Recognition of an ATP synthase epsilon subunit by a minibinder

The target is the F0F1 ATP synthase subunit epsilon of the Parcubacteria group, possibly one domain of it: MNLLQLTVSRVDAPVFDGEVVSVHVPGVAGDMEIMANHEALISPLKAGVIRVDLENGETNRYDIESGTLEISNNHATILI

The starting design is an 82-residue minibinder: SSLEELERAIKLRLQEDYAEDLAEYMQSVIEKAYRRSGVSSPEDFSFSNLSEEEKQEVFRYARRKKREYKRELREEIEELRQ

The two are predicted to dock like this:
């Protein structure tokens, strides 16, 4: 099973950095689920909850007001 | 109240404008770095490949634009309530 490299950061302050099974984000155009080897994209995010599913079965949740998702090369970066 | 709904709509609009503006800026920074990189495919070049200086440029932009949209929100709400 391939894992996604995920970085979630508030303006220079780290929130999360590590390998994940999936991340669910509130895209402006609709909710999205991102997994390993997702096609490249950049997407604005609206208010809602980011859900991060870890390999060990744990889930992290982050409330956001806005943000931006960038994916390429099996690395997702979320700036909030 | 209809005033509360209008205030909420203004907030949502400005939040989305900020998110879209940041996405466009990130894309422009990544594209410029990609063109200098010699990497054969843009799909192999991501935010994580930026130098620390380039990442900090994006973070500085994000901080400035967030402050600007919060200021604009406050001004629009205050003007609406008068």

The site is largely a surface of target strands. The binder's first helix lies across target Ile42, Pro44 and Thr68, and its second reaches target Val11 and Leu79. The loop between them hydrogen-bonds through its backbone to target Glu70, Ser72 and Asn73. All structures here are models, and every effect on binding is a prediction drawn from them. Each trial is compared with the parent, the best design up to that point.

The first trial, F59Y, gives a binder predicted to be stronger than the parent. In the second helix, binder Tyr59 rests against target Leu79 just as phenylalanine does. The ring is preserved and its new hydroxyl may suit a partly exposed position, although the contacts do not explain the gain. This variant becomes the parent.

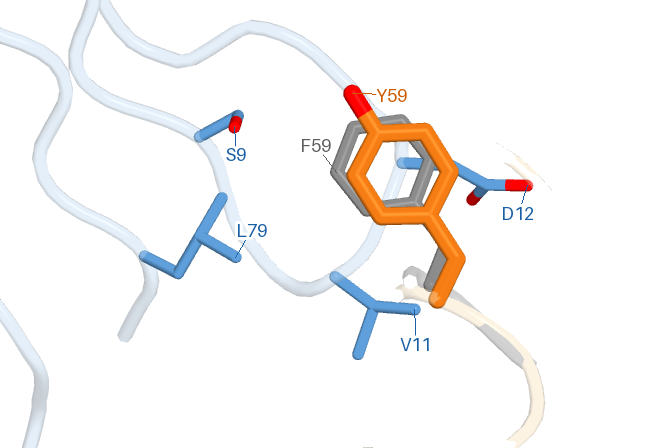
F59Y near target Val11, Asp12 and Leu79, with the old side chain gray, the new one orange and target residues blue. Here and below, any dashes link polar atoms that lie close in one sampled model; the discussion ignores those that don't recur across predictions.

The F47M+Y59F+K70Y mutant should bind far less avidly than the parent. No reliable complex emerges. In the parent, the binder's loop residue Phe47 lies against target Glu70 and Thr77, and binder Lys70 forms a salt bridge with target Glu65. The variant gives up that ring, that charge and the hydroxyl of binder Tyr59 together, so their costs cannot be separated.

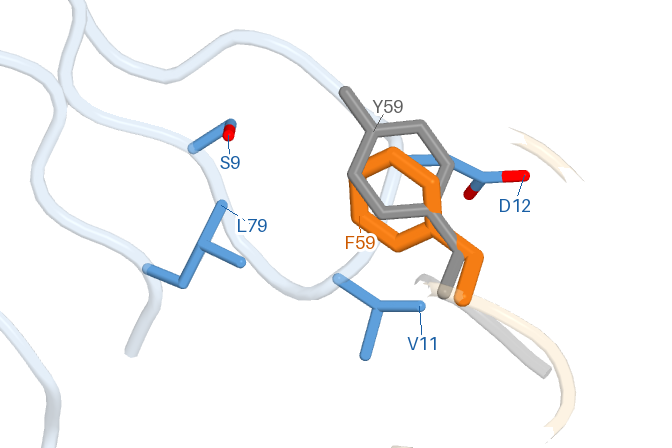
Y59F, superimposed on the parent's pose, near target Val11, Asp12 and Leu79.

When L12N+A19L+E43D is modeled, the complex is greatly destabilized and its arrangement becomes uncertain. Binder Leu12 has no lasting target contact, and binder Glu43 bonds through its backbone, which aspartate shares. Suspicion therefore falls on binder Ala19, which sits against target Pro44 with its backbone hydrogen-bonded to target Thr68. So close an approach may leave no room for leucine.

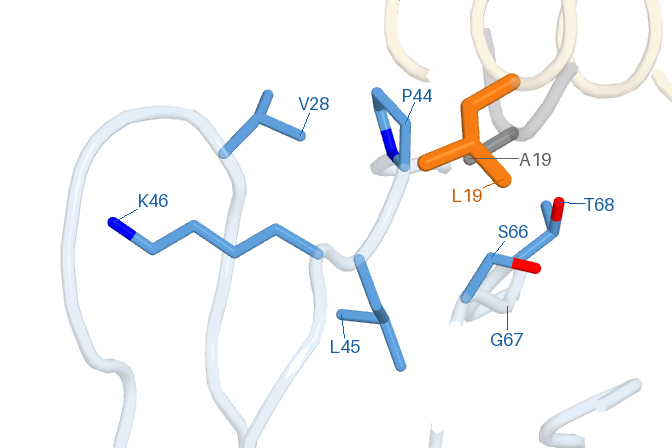
A19L among target Pro44, Gly67 and Thr68.

The predicted binding of L22R+F47M falls far below the parent's, with no dependable placement on the target. Arginine puts a charge where binder Leu22 covers target Thr68, and flexible methionine replaces the flat ring of binder Phe47 over target Thr77. Both variants containing Met47 fare badly, which suggests that the ring matters, but neither isolates it.

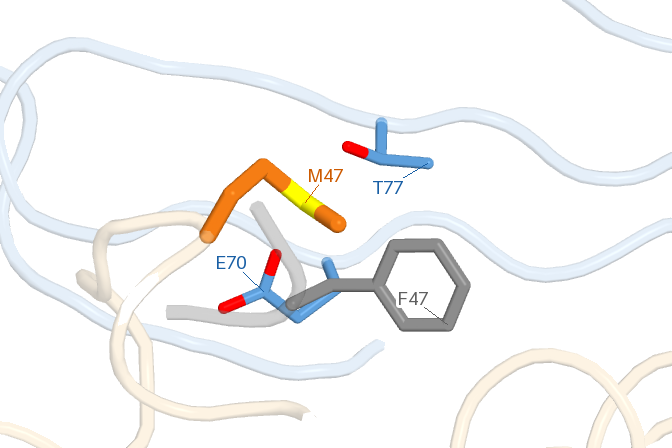
F47M, overlaid on the parent's pose, beside target Glu70 and Thr77.

For Q56M, the computed strength of binding shrinks. Neither glutamine nor methionine at this position in the binder's second helix touches the target consistently, so the contacts offer no explanation. An exposed helical surface may simply favor the polar residue.

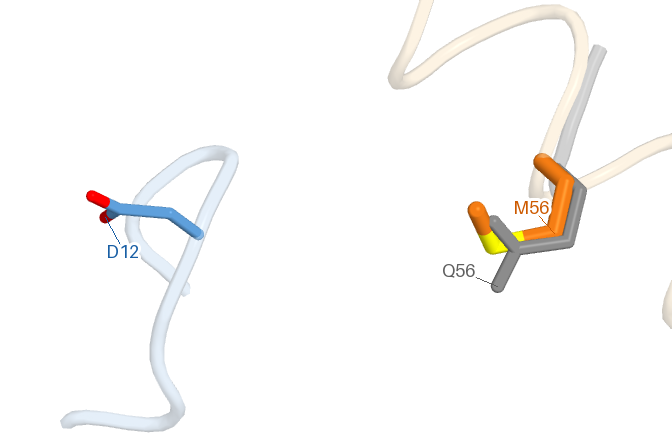
Q56M with target Asp12.

As a variant of the parent, A23S+R63T is predicted to be about equally effective. Binder Ala23 rests on target Thr68, whereas serine hydrogen-bonds to it and meets target Pro44. Shortening binder Arg63 to threonine nearly abandons target Val11. The bond from binder Ala19 to target Thr68 and the salt bridge of binder Lys70 also disappear. Gains and losses may cancel, and the parent is retained.

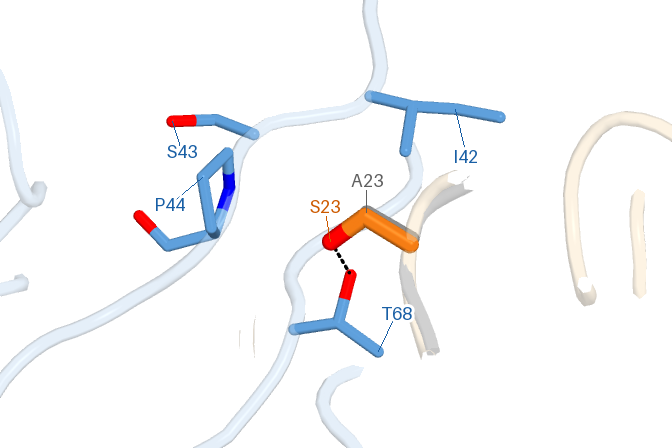
A23S near target Ile42, Pro44 and Thr68.

The E20F+R63L mutant should bind much as the parent does. Binder Phe20 keeps the glutamate's contact with target Pro44 and extends to target Val28, while binder Leu63 takes over from arginine against target Val11. Both positions appear to accept hydrophobic side chains, but the wider contact brings no net benefit and neither replacement is kept.

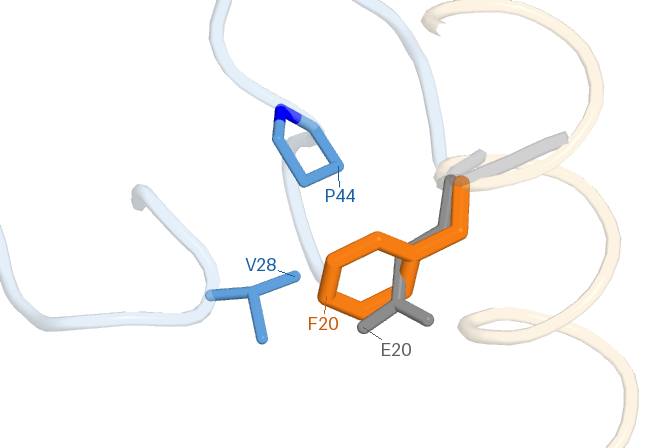
E20F beside target Val28 and Pro44.

Modeling E20I+E72L yields a more stable complex. Binder Ile20 meets target Pro44 as glutamate does, and a compact nonpolar group plausibly suits the proline ring better than a carboxylate. Binder position 72 stays clear of the target before and after, though an indirect contribution is possible. The salt bridge from binder Lys70 to target Glu65 is lost, so it appears dispensable. Both replacements are carried forward.

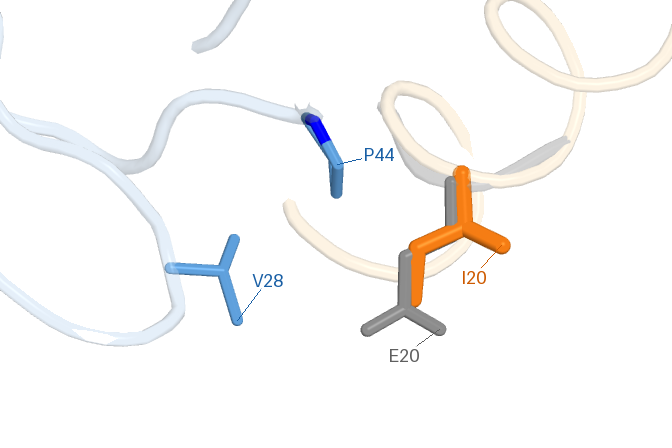
E20I beside target Val28 and Pro44.

In predicted binding, A23I+P42I+Y59H greatly underperforms the parent. The model finds no trustworthy complex. Isoleucine adds branched bulk at binder position 23, close to target Thr68. Binder Pro42, whose backbone bonds to target Ser72, no longer stiffens the loop, and histidine offers a smaller, more polar ring where binder Tyr59 contacts target Val11, Asp12 and Leu79. Any of these could contribute.

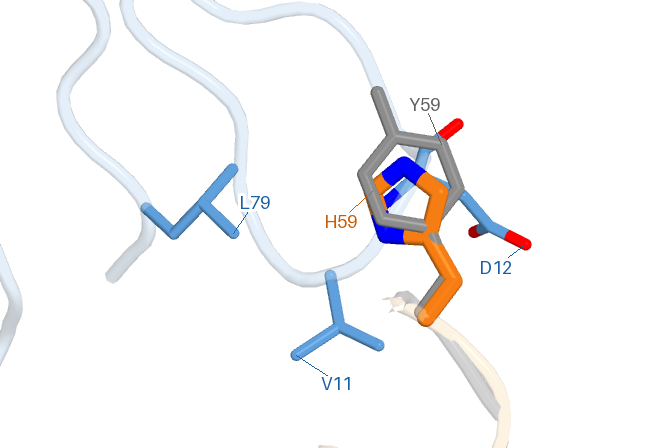
Y59H, placed on the parent's pose, near target Val11, Asp12 and Leu79.

For Q15N+Y18W+P42R, the predicted strength of binding grows greatly. Binder Tyr18 only grazes target Ser66, but tryptophan lies firmly against both that serine and target Ile80. Binder Asn15 gives up the glutamine's hydrogen bond to target Glu65. In the binder's loop, positions 42 and 43 lose their backbone bonds to target Ser72, while Asp44 gains one to target Asn73. The broad indole covering a nonpolar patch is a likely source of the gain, though it is not tested alone. All three replacements enter the parent.

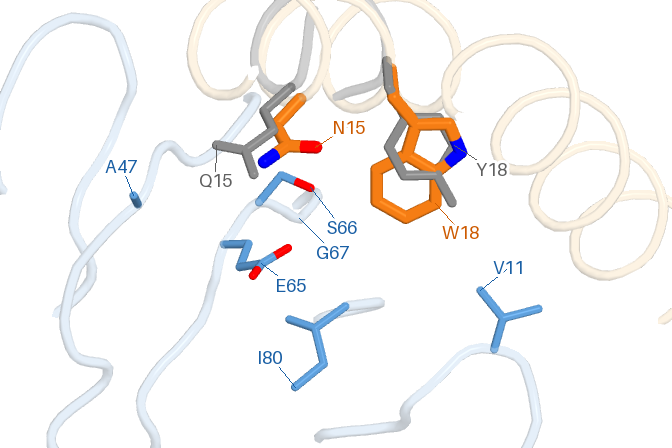
Y18W and Q15N near target Glu65, Ser66 and Ile80.

A19I+I20M+A23L is expected to be a much weaker binder than the parent. Binder Ile19 touches target Ser66 and Gly67 but loses the alanine's contact with target Pro44 and its bond to target Thr68. Binder Met20 stays on target Pro44, and binder Leu23 presses on target Ile42, Ser43, Pro44 and Thr68, most of which alanine only brushes. Binder Asn15 gains a bond to target Ser66, but binder Glu16 leaves target Val28 and binder Trp18 leaves target Ser66 and Ile80. The added bulk seems to push the helix out of its seat.

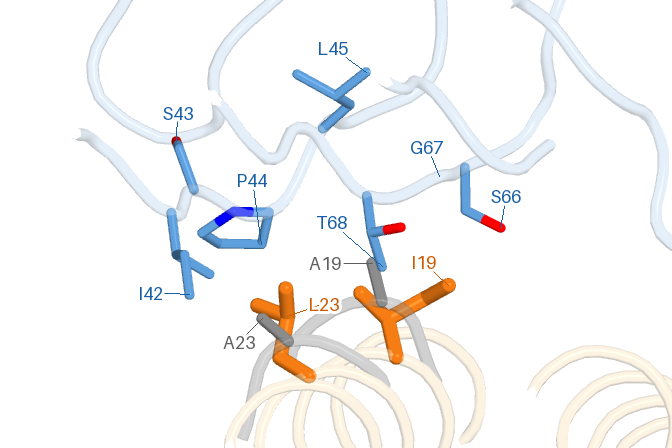
A19I and A23L against target Ile42, Pro44, Gly67 and Thr68.

The M26Q+S48N+V58I mutant should bind less avidly than the parent. Binder Met26 spans target Thr68, Glu70 and Leu79, whereas glutamine turns to target Ile42 and hydrogen-bonds to target Thr68. Binder Asn48 adds bonds to target His75 and Thr77, and position 58 remains marginal to target Leu79. Meanwhile binder Glu16, Trp18 and Ala19 lose their respective links to target Val28, Ile80 and Thr68. The new hydrogen bonds apparently fail to repay the disturbed nonpolar fit.

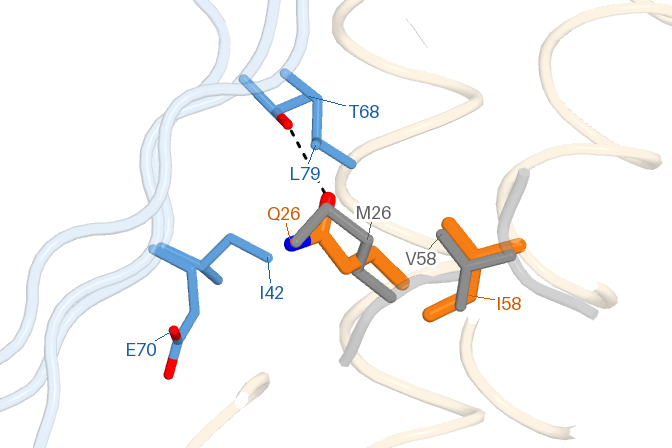
M26Q and V58I near target Ile42, Thr68, Glu70 and Leu79.

When K11R+A19V+A23P is modeled, the complex is severely destabilized and has no well-defined geometry. Binder Lys11 forms a salt bridge with target Glu65 in the parent, and arginine could in principle preserve it. The likelier difficulties are valine's branch at binder position 19, tight against target Pro44 and Gly67, and proline at position 23, which cannot donate a helical backbone hydrogen bond.

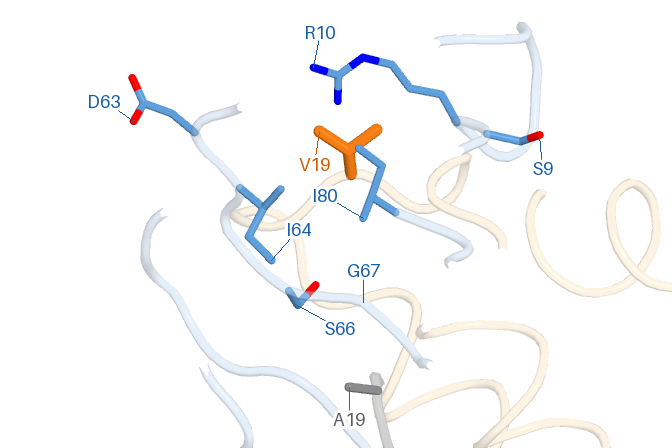
A19V, superimposed on the parent's pose, with target Ser66, Gly67 and Ile80.

The predicted binding of R13K+Y61F parallels the parent's. These conservative replacements preserve a positive charge in the binder's first helix and a ring in its second. Neither position engages the target steadily before or after, consistent with the neutral result, and the parent stands.

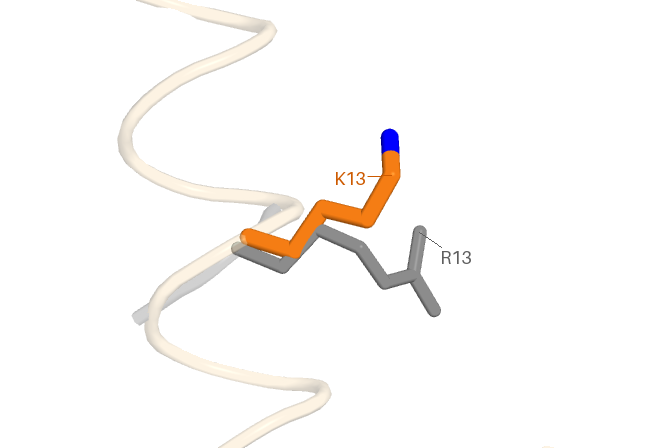
R13K, with no target residue close enough to be drawn.

For E16K+A23P+K66A, computed binding strength drops sharply, and the binder cannot be placed with any certainty. Binder Glu16 lies against target Val28 and Lys46, so lysine there would bring like charges together. Proline at binder position 23 again threatens the helix where it crosses the site. Binder Lys66 has no regular target contact to lose.

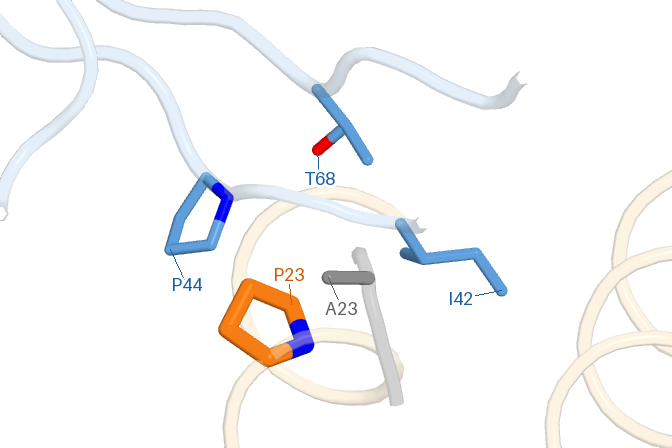
A23P near target Ile42, Pro44 and Thr68.

N15H+A19R+K66A is predicted to be a far weaker binder than the parent. Again the modeled complex is unreliable. Binder Asn15 only skims target Glu65 and Ser66, and binder Lys66 stands apart from the target. The most plausible cause is the long, charged arginine in the space that binder Ala19 fills with a methyl group.

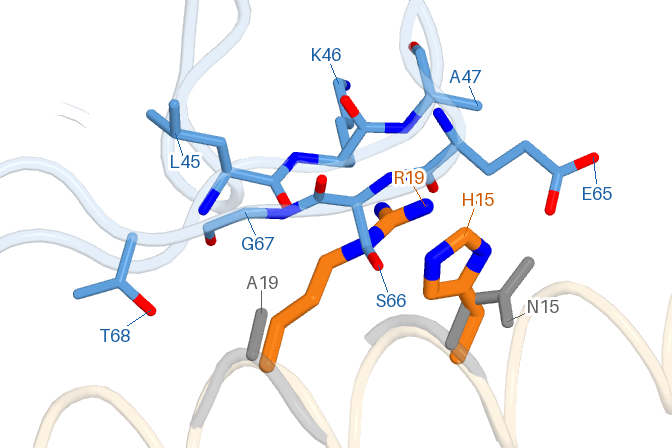
A19R and N15H, overlaid on the parent's pose, near target Glu65, Ser66, Gly67 and Thr68.

The W18Y+S40A+N49D mutant should hold the target less tightly than the parent does. Back at binder position 18, tyrosine loses target Ile80 and scarcely reaches target Ser66, and binder Leu22 slips off target Leu79. The two loop positions have no persistent target contact in either form. This supports a role for the larger indole, without isolating it.

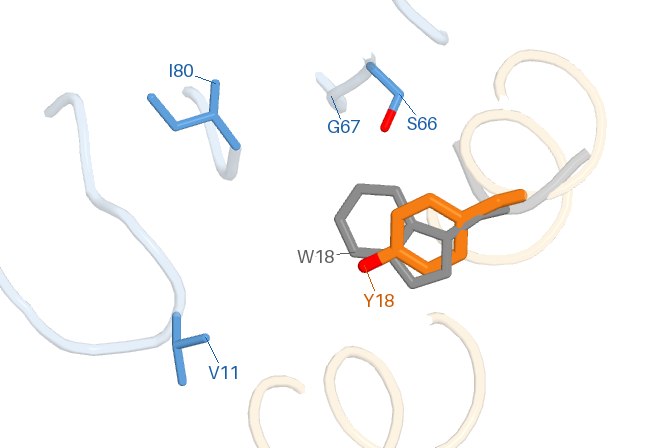
W18Y near target Val11, Ser66 and Ile80.

With R42S+Y59Q+K66E, the modeled complex is strongly destabilized. Binder Gln59 makes only glancing contact with target Leu79 and the stretch from Ser9 to Val11, whereas tyrosine sits squarely on Leu79. Binder Ser42, like arginine, just brushes target Ser72, and binder Glu66 grazes target Val11. Binder Asp44 loses its bond to target Asn73. New bonds from binder Asn15 to target Ser66 and binder Arg63 to the target Val11 backbone do not compensate, which suggests that the aromatic contact matters more.

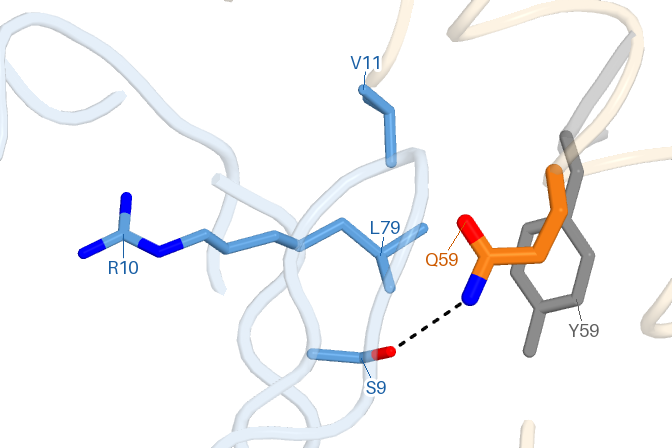
Y59Q beside target Ser9, Arg10, Val11 and Leu79.

The K11V+W18L+A19H variant's predicted binding falls well short of the parent's, by a large margin and with no credible docked structure. Valine cannot continue binder Lys11's salt bridge to target Glu65, and leucine offers less surface than binder Trp18 to target Ser66 and Ile80. Histidine also enlarges binder position 19, where every replacement tried belongs to a much poorer variant, though always alongside other changes.

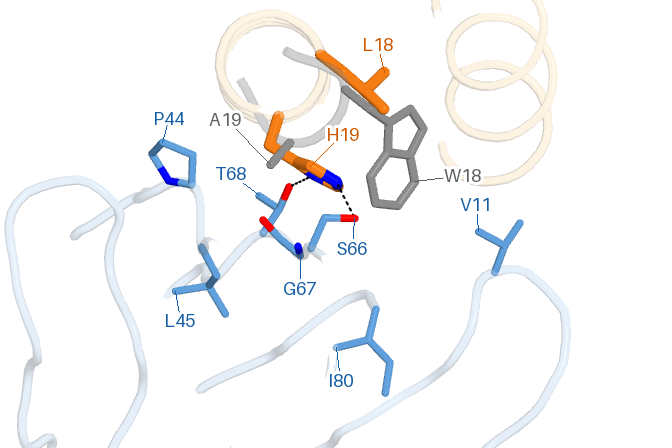
A19H and W18L, placed on the parent's pose, near target Pro44, Ser66, Thr68 and Ile80.

The best design carries Q15N+Y18W+E20I+P42R+F59Y+E72L and is predicted to bind far better than the start, with a confidently modeled interface: SSLEELERAIKLRLNEDWAIDLAEYMQSVIEKAYRRSGVSSREDFSFSNLSEEEKQEVYRYARRKKREYKRLLREEIEELRQ

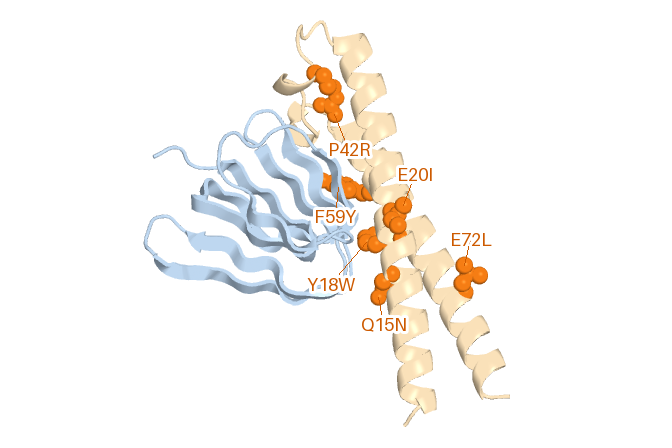
The whole final complex, with the target pale blue, the binder pale orange and side chains that differ from the start as orange spheres.

For this target, the predictions favor a first helix that lies close to the surface, with small residues at binder positions 19 and 23 and larger nonpolar ones around them. Alanine suits position 19, and alanine or serine position 23. Binder Trp18 covers target Ser66 and Ile80, binder Ile20 meets target Pro44, and binder Leu22 and Met26 cover target Thr68 and Leu79. At the edge, binder Lys11 pairs with target Glu65 and binder Glu16 lies by target Lys46.

The favored loop keeps its backbone bonds to target Glu70, Ser72 and Asn73, with the ring of binder Phe47 over target Thr77. In the second helix, tyrosine is preferred at binder position 59 against target Leu79, while position 63 appears tolerant. The models disfavor bulk at binder positions 19 and 23, proline within the first helix, loss of the large rings at 18, 47 and 59, and polar replacements at 22 and 26. Most of these lessons rest on combined replacements, but together they suggest that a close nonpolar fit counts for more here than added hydrogen bonds.